Student: The target is large ribosomal subunit protein eL31 from Candidatus Altarchaeales.

Target sequence: MKAEEKQEKPKLERVYTIPLSDVYNQPWSKRARKAARMVREFLQKHTKKEVKIAGDVNSAIWSRGMKHPPRKIRVNVEIKDNIATARLLK

Starting minibinder: MSLKELYAKNFRLMDELNRLLELRVASAGGSKATLERIGSAIQNSLEAQDRVLDEIEAQKEKEAAQ

Modelled complex:
């Protein structure tokens, strides 16, 4: 008889360094929105999970306004229960 | 190196980094020397990724000037 199926797994962490400078090919009014979409799409592609973007990532993308998103962003992604939660890596 | 090759290199470095992160978790009960070696490899991978992104920006500027 198998007494225990469920056991606590180590949390899975991933780190991605996402190039975002291609957003500068967009009209300036759409750059930060495109950068945020690129981060989400990148993480969906590479984790194959539902993606949650923490507030610090969004703040980093928008903090200089819509015209000047960062040209790269590095995120720590915690994967738990088929959800990938991205936080800014300092 | 072409932009395509630079993006592929960054992807390979990210894959390497994520394997190192898994190894670090698997080695949590290991020796201090082992954990330090894994940590150094992680740092080296992050620094290499920064250099590749710098190369991507330089290559984009070169192609834009043509």
């Amino acid at each position: 008889m198998k007494a225990e199926e469920k056991q606590e797994k180590p949390k899975l962490e991933r780190v991605y360094t996402i190039p975002l400078s291609d957003v500068y090919n967009q009209p300036w009014s759409k750059r930060a929105r495109k950068a945020a979409r690129m981060v989400r799409e990148f993480l969906q592609k590479h984790t194959k999970k539902e993606v949650k973007i923490a507030g610090d990532v969004n703040s980093a993308i928008w903090s200089r306004g819509m015209k000047h998103p960062p040209r790269k962003i590095r995120v720590n992604v915690e994967i738990k229960d088929n959800i990938a939660t991205a936080r800014l890596l300092k | 190196m072409s932009l395509k090759e630079l993006y592929a290199k960054n992807f390979r470095l990210m894959d390497e980094l994520n394997r190192l992160l898994e190894l670090r978790v698997a080695s949590a009960g290991g020796s201090k020397a082992t954990l330090e070696r894994i940590g150094s490899a992680i740092q080296n991978s992050l620094e290499a990724q920064d250099r590749v992104l710098d190369e991507i920006e330089a290559q984009k500027e070169k192609e834009a000037a043509q």

Every structure and binding outcome here is computed rather than measured.

I'm worried the Y7F swap might wreck binding. Should I be?

Tutor: Somewhat: binding is predicted to worsen. In the binder's first helix, both Tyr7 and phenylalanine rest against target Pro19, so the contacts don't explain why the hydroxyl helps. The starting design remains the reference, which changes only when a swap improves on it.

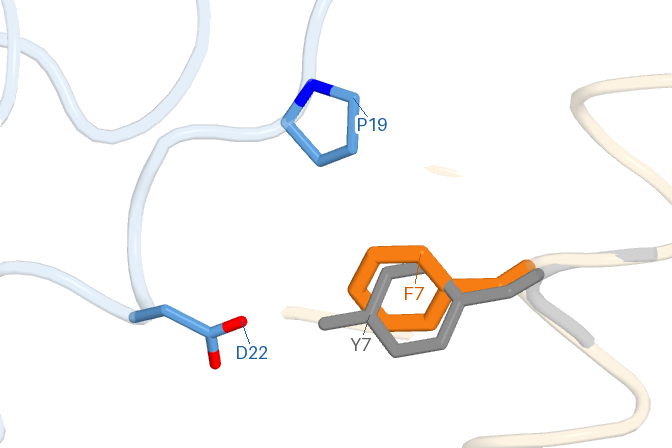
Y7F beside target Pro19 and Asp22, with the old side chain gray, the new one orange and target residues blue. Throughout, dashed lines are the polar contacts of just the one model drawn; the description keeps to bonds found in a majority of the models.

Student: If V25R were the only difference from the reference, would predicted binding remain the same?

Tutor: Yes, about the same. Neither valine nor arginine at this first-helix position makes lasting contact with the target, which probably explains the tolerance. The reference keeps Val25.

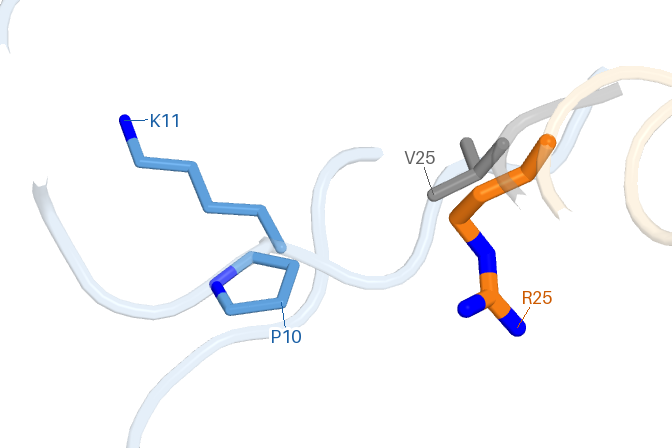
V25R with target Pro10 and Lys11.

Student: Would the K60Y design be expected to bind weaker than the reference, or stronger?

Tutor: Much weaker, most likely. Lys60, in the binder's second helix, hydrogen-bonds to target Ser21 and forms a salt bridge with Asp22. Tyrosine touches target Ser21 and Asn25 and hydrogen-bonds to the latter, but that apparently cannot replace the charge pair.

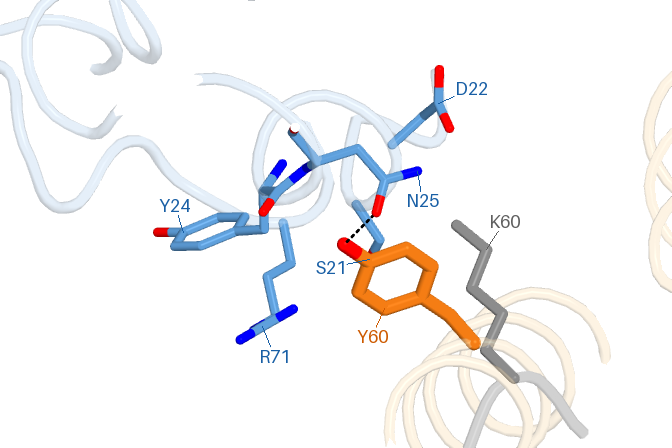
K60Y with target Ser21, Asp22 and Asn25.

Student: What is the impact of L53F on binding strength?

Tutor: Predicted strength is essentially unaffected. Binder Leu53, in the second helix, lies against target Thr17, Pro19 and Lys72. Phenylalanine keeps those contacts and adds Ile18, while binder Gln49 loses its packing against Thr17. Gain and loss may cancel, and leucine stays.

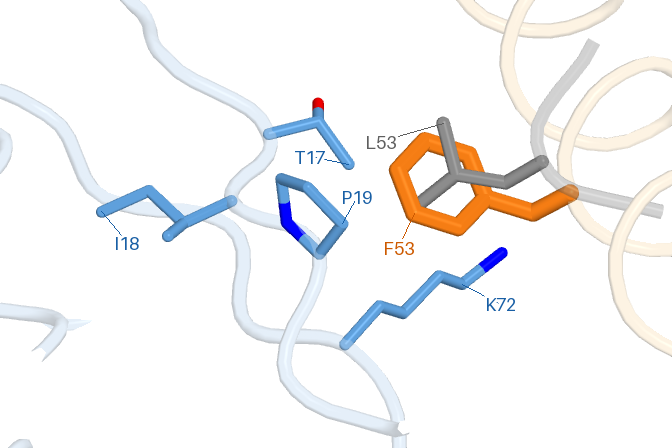
L53F among target Thr17, Ile18, Pro19 and Lys72.

Student: Would K60T disrupt binding?

Tutor: Yes, severely, according to the prediction. Threonine still touches target Ser21, and binder Ile56 now meets target Pro19, but the hydrogen bond to Ser21 and the salt bridge to Asp22 are gone. As with tyrosine, this suggests the site needs lysine's reach and positive charge.

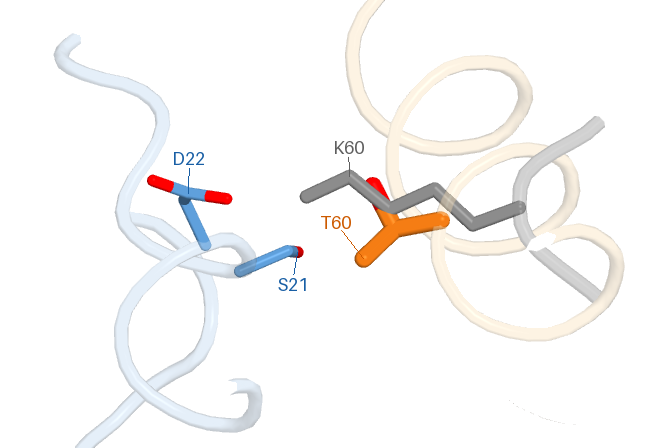
K60T with target Ser21 and Asp22.

Student: Is predicted binding diminished in the N18E design?

Tutor: Yes, greatly. Binder Asn18, in the first helix, leans on target Arg14 and hydrogen-bonds to the backbone of Val15. The new design has no reliable placement on the target. One possible reason is that glutamate, unlike an amide, cannot donate a hydrogen bond to that strand.

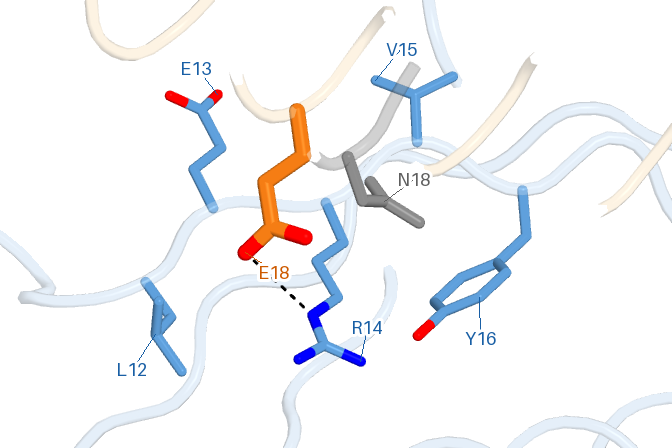
N18E with target Glu13, Arg14 and Val15.

Student: Should I worry that L46Y might wreck binding?

Tutor: Yes, binding is predicted to worsen sharply. Binder Leu46, in the second helix, sits against target Arg74 and hydrogen-bonds to it through its own backbone. Tyrosine preserves both interactions and also reaches target Leu89, so the contacts leave this loss unexplained.

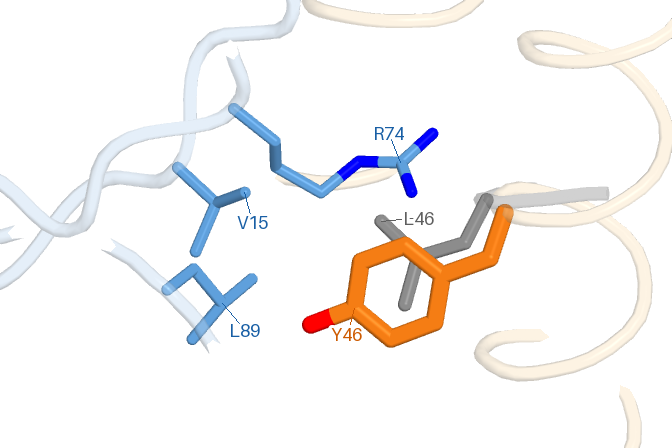
L46Y with target Val15, Arg74 and Leu89.

Student: With L21R as the only change, would binding stay the same?

Tutor: No, it is expected to fall steeply. Binder Leu21, in the first helix, covers target Arg14 and Val15. Arginine retains only Val15, and binder Gln49 stops packing against target Thr17. Placing a positive charge beside Arg14 plausibly spoils a patch that suits a nonpolar side chain.

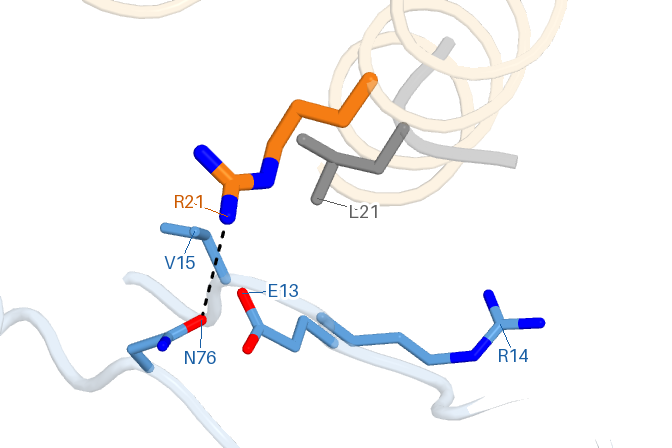
L21R with target Glu13, Arg14, Val15 and Asn76.

Student: Would the F11G design bind weaker or stronger?

Tutor: Weaker, by the prediction. Binder Phe11, in the first helix, nestles against Phe42 and His46 on a target helix, whereas glycine makes no persistent contact. Glycine also tends to destabilize helices, so the missing ring need not be the cause.

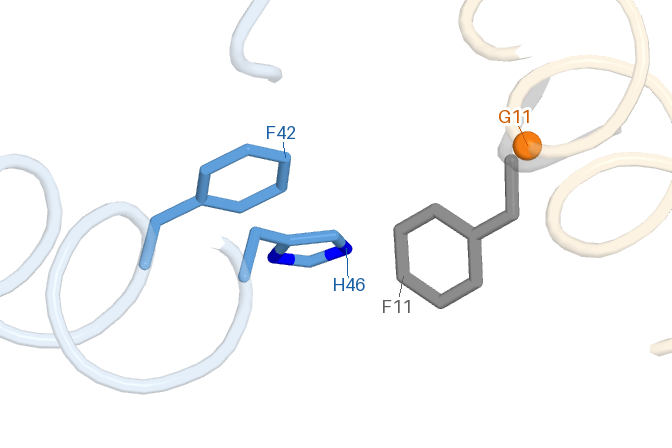
F11G with target Phe42 and His46.

Student: What does L21N do to binding strength?

Tutor: Computed strength drops a long way. Leucine's packing against target Arg14 and Val15 gives way to a complex too uncertain to read. Since both a charged and a neutral polar replacement fare badly, hydrophobic contact is probably what counts here.

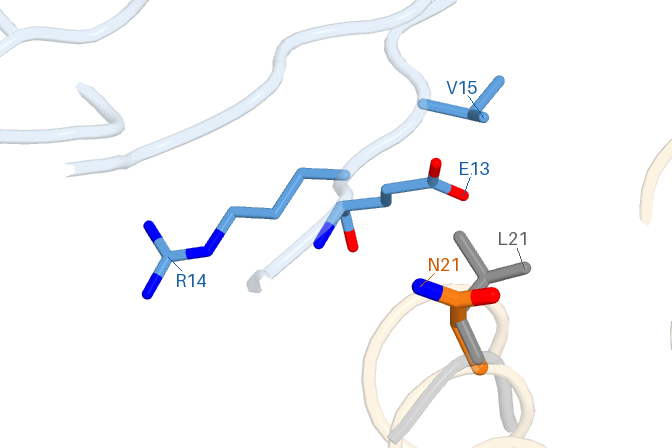
L21N laid onto the reference's pose, with target Glu13, Arg14 and Val15.

Student: Would Q49S disrupt binding to the target?

Tutor: Yes, modelled binding is badly disrupted. Binder Gln49, in the second helix, both touches and hydrogen-bonds to target Thr17. With serine, the binder finds no convincing position. Serine can form hydrogen bonds, but it may be too short to span this gap.

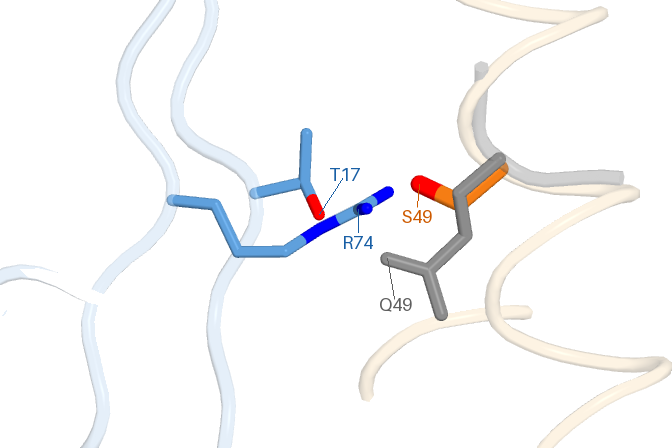
Q49S with target Thr17 and Arg74.

Student: Is binding diminished in the D50Y design?

Tutor: No, it is predicted to be enhanced. Binder Asp50, in the second helix, forms salt bridges with target Lys72 and Arg74. Tyrosine instead packs against both, and against Thr17. An aromatic ring can lie along such long basic side chains, which may be worth more than exposed charge pairs. This design becomes the reference.

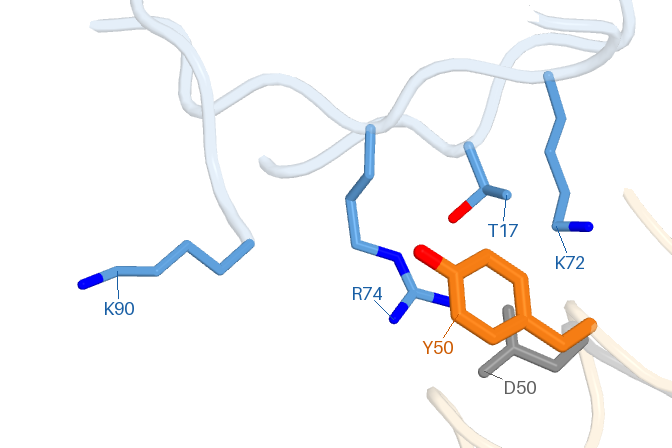
D50Y with target Thr17, Lys72, Arg74 and Lys90.

Student: I'm worried about adding Q49H. Should I be?

Tutor: Yes, binding is predicted to become far worse. Glutamine's hydrogen bond and packing with target Thr17 again give way to an unreliable model. Histidine is polar too, but its rigid ring probably cannot reproduce the reach and geometry of that flexible amide.

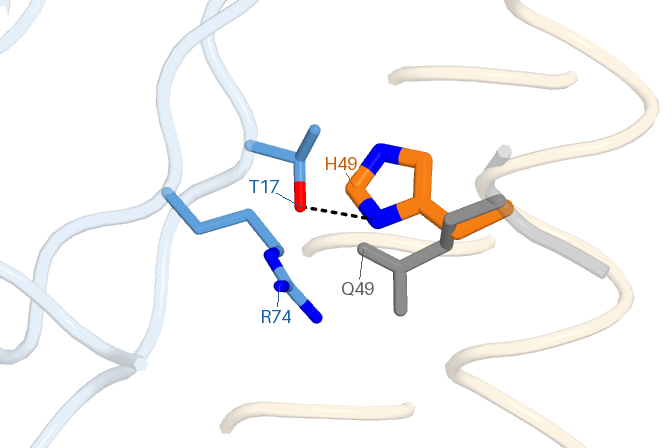
Q49H with target Thr17 and Arg74.

Student: If F11N were the only difference from the reference, would binding remain the same?

Tutor: No, it is expected to increase. Asparagine gives up the ring's packing against target Phe42 and His46 and only grazes His46, so the contacts don't account for the gain. The ring is evidently dispensable with binder Tyr50 present, and glycine's earlier cost may have come from flexibility. The reference now carries D50Y and F11N.

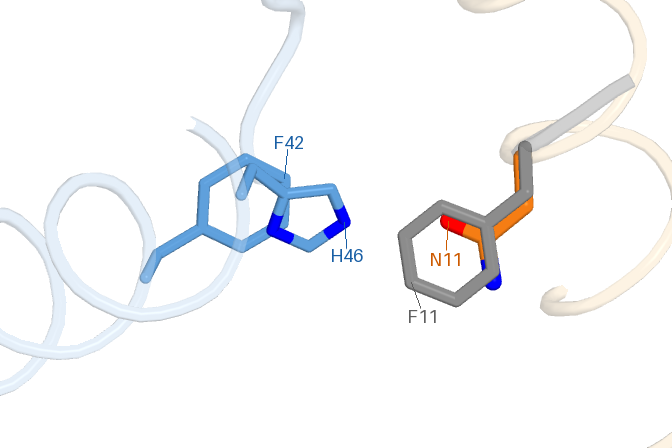
F11N with target Phe42 and His46.

Student: Would the L53H design bind weaker than that reference, or stronger?

Tutor: Far weaker, the prediction says. Leucine fits against target Thr17, Pro19 and Lys72, while the histidine design cannot be placed with confidence. Phenylalanine is tolerated in the starting design, so polarity seems a likelier problem than ring size.

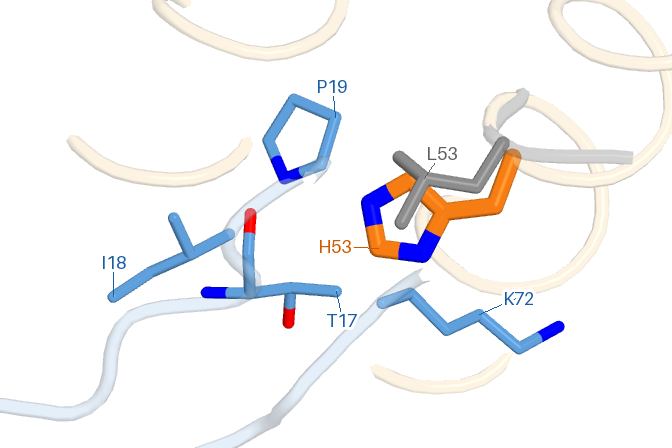
L53H laid onto the reference's pose, with target Thr17, Ile18, Pro19 and Lys72.

Student: How does M14S affect binding strength?

Tutor: Predicted strength decreases drastically. Binder Met14, in the first helix, spans target Tyr16, Thr17 and Phe42. Serine holds no stable contact, the binder shifts, and its Leu21 loses touch with target Arg14. Methionine's long nonpolar side chain appears to anchor the helix.

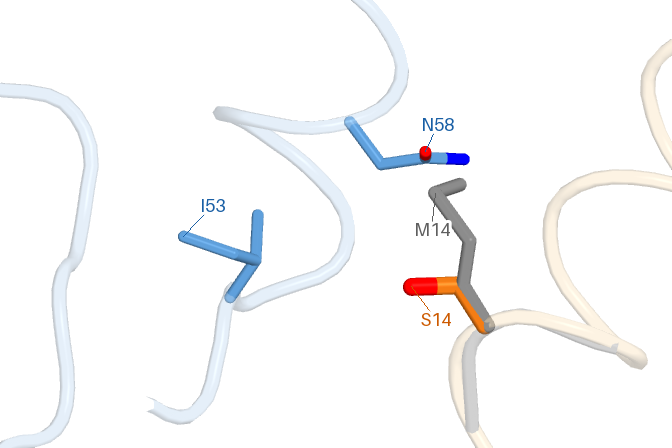
M14S, with the old binder laid onto the new pose, beside target Ile53 and Asn58.

Student: Would E57L disrupt binding?

Tutor: Yes, a large loss is predicted. Binder Glu57, in the second helix, hydrogen-bonds to target Ser21 and forms a salt bridge with Arg71 on a target loop. Leucine's side chain can do neither, which may be why no trustworthy arrangement emerges.

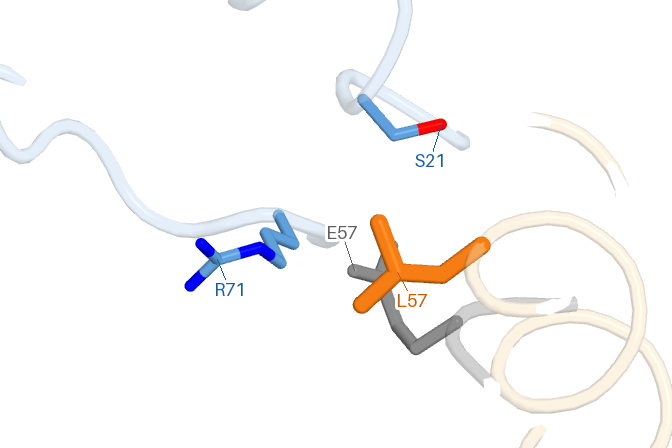
E57L with target Ser21 and Arg71.

Student: Is modelled binding diminished with E57A?

Tutor: Yes, heavily. Alanine loses the links to target Ser21 and Arg71 and gains nothing lasting. Because it is small and suits helices, the missing carboxylate explains both swaps here better than crowding does.

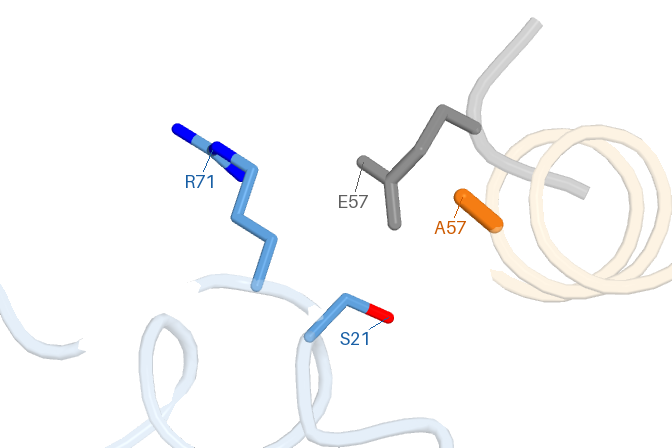
E57A with target Ser21 and Arg71.

Student: Which design comes out best overall?

Tutor: The one carrying D50Y and F11N. Its predicted binding is far better than the starting design's, and its interface is modelled with confidence. In that complex, binder Tyr50 also hydrogen-bonds to the backbone of target Lys90.

Final sequence: MSLKELYAKNNRLMDELNRLLELRVASAGGSKATLERIGSAIQNSLEAQYRVLDEIEAQKEKEAAQ

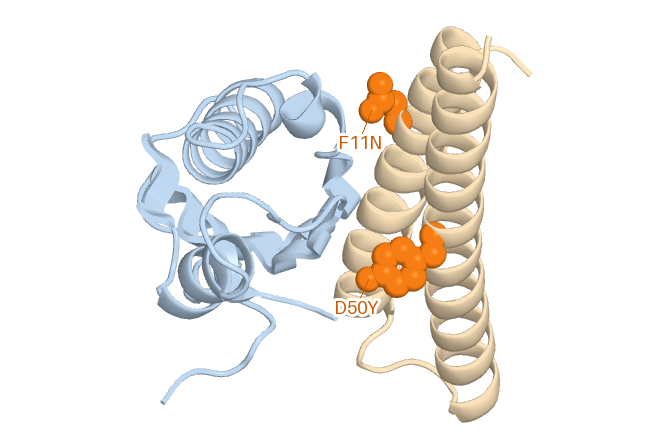
The whole final complex, with the target pale blue, the binder pale orange, and the F11N and D50Y side chains as orange spheres.

Student: So what does this target want from a binder?

Tutor: The predictions favor nonpolar cover for the target strand from Arg14 to Pro19, supported by specific polar links. On the binder's first helix, that means a long hydrophobic Met14, a nonpolar Leu21 and an Asn18 amide bonded to the strand's backbone. Tyrosine is preferred to phenylalanine at position 7, and asparagine to phenylalanine at 11. Binder Asn10 and Leu17 also meet the strand, though no swap tests them.

On the second helix, they favor Leu46 against target Arg74, Gln49 reaching target Thr17, Tyr50 lying along target Lys72 and Arg74, and leucine or phenylalanine at 53. Binder Glu57 and Lys60 supply charges complementary to target Arg71 and Asp22.

They argue against polar replacements at binder positions 14, 21 and 53, glycine at 11, glutamate at 18, tyrosine at 46, serine or histidine at 49, and losing the charge at 57 or 60. Each salt bridge needs judging separately: those two appear essential, while the ones at position 50 are better traded for aromatic packing.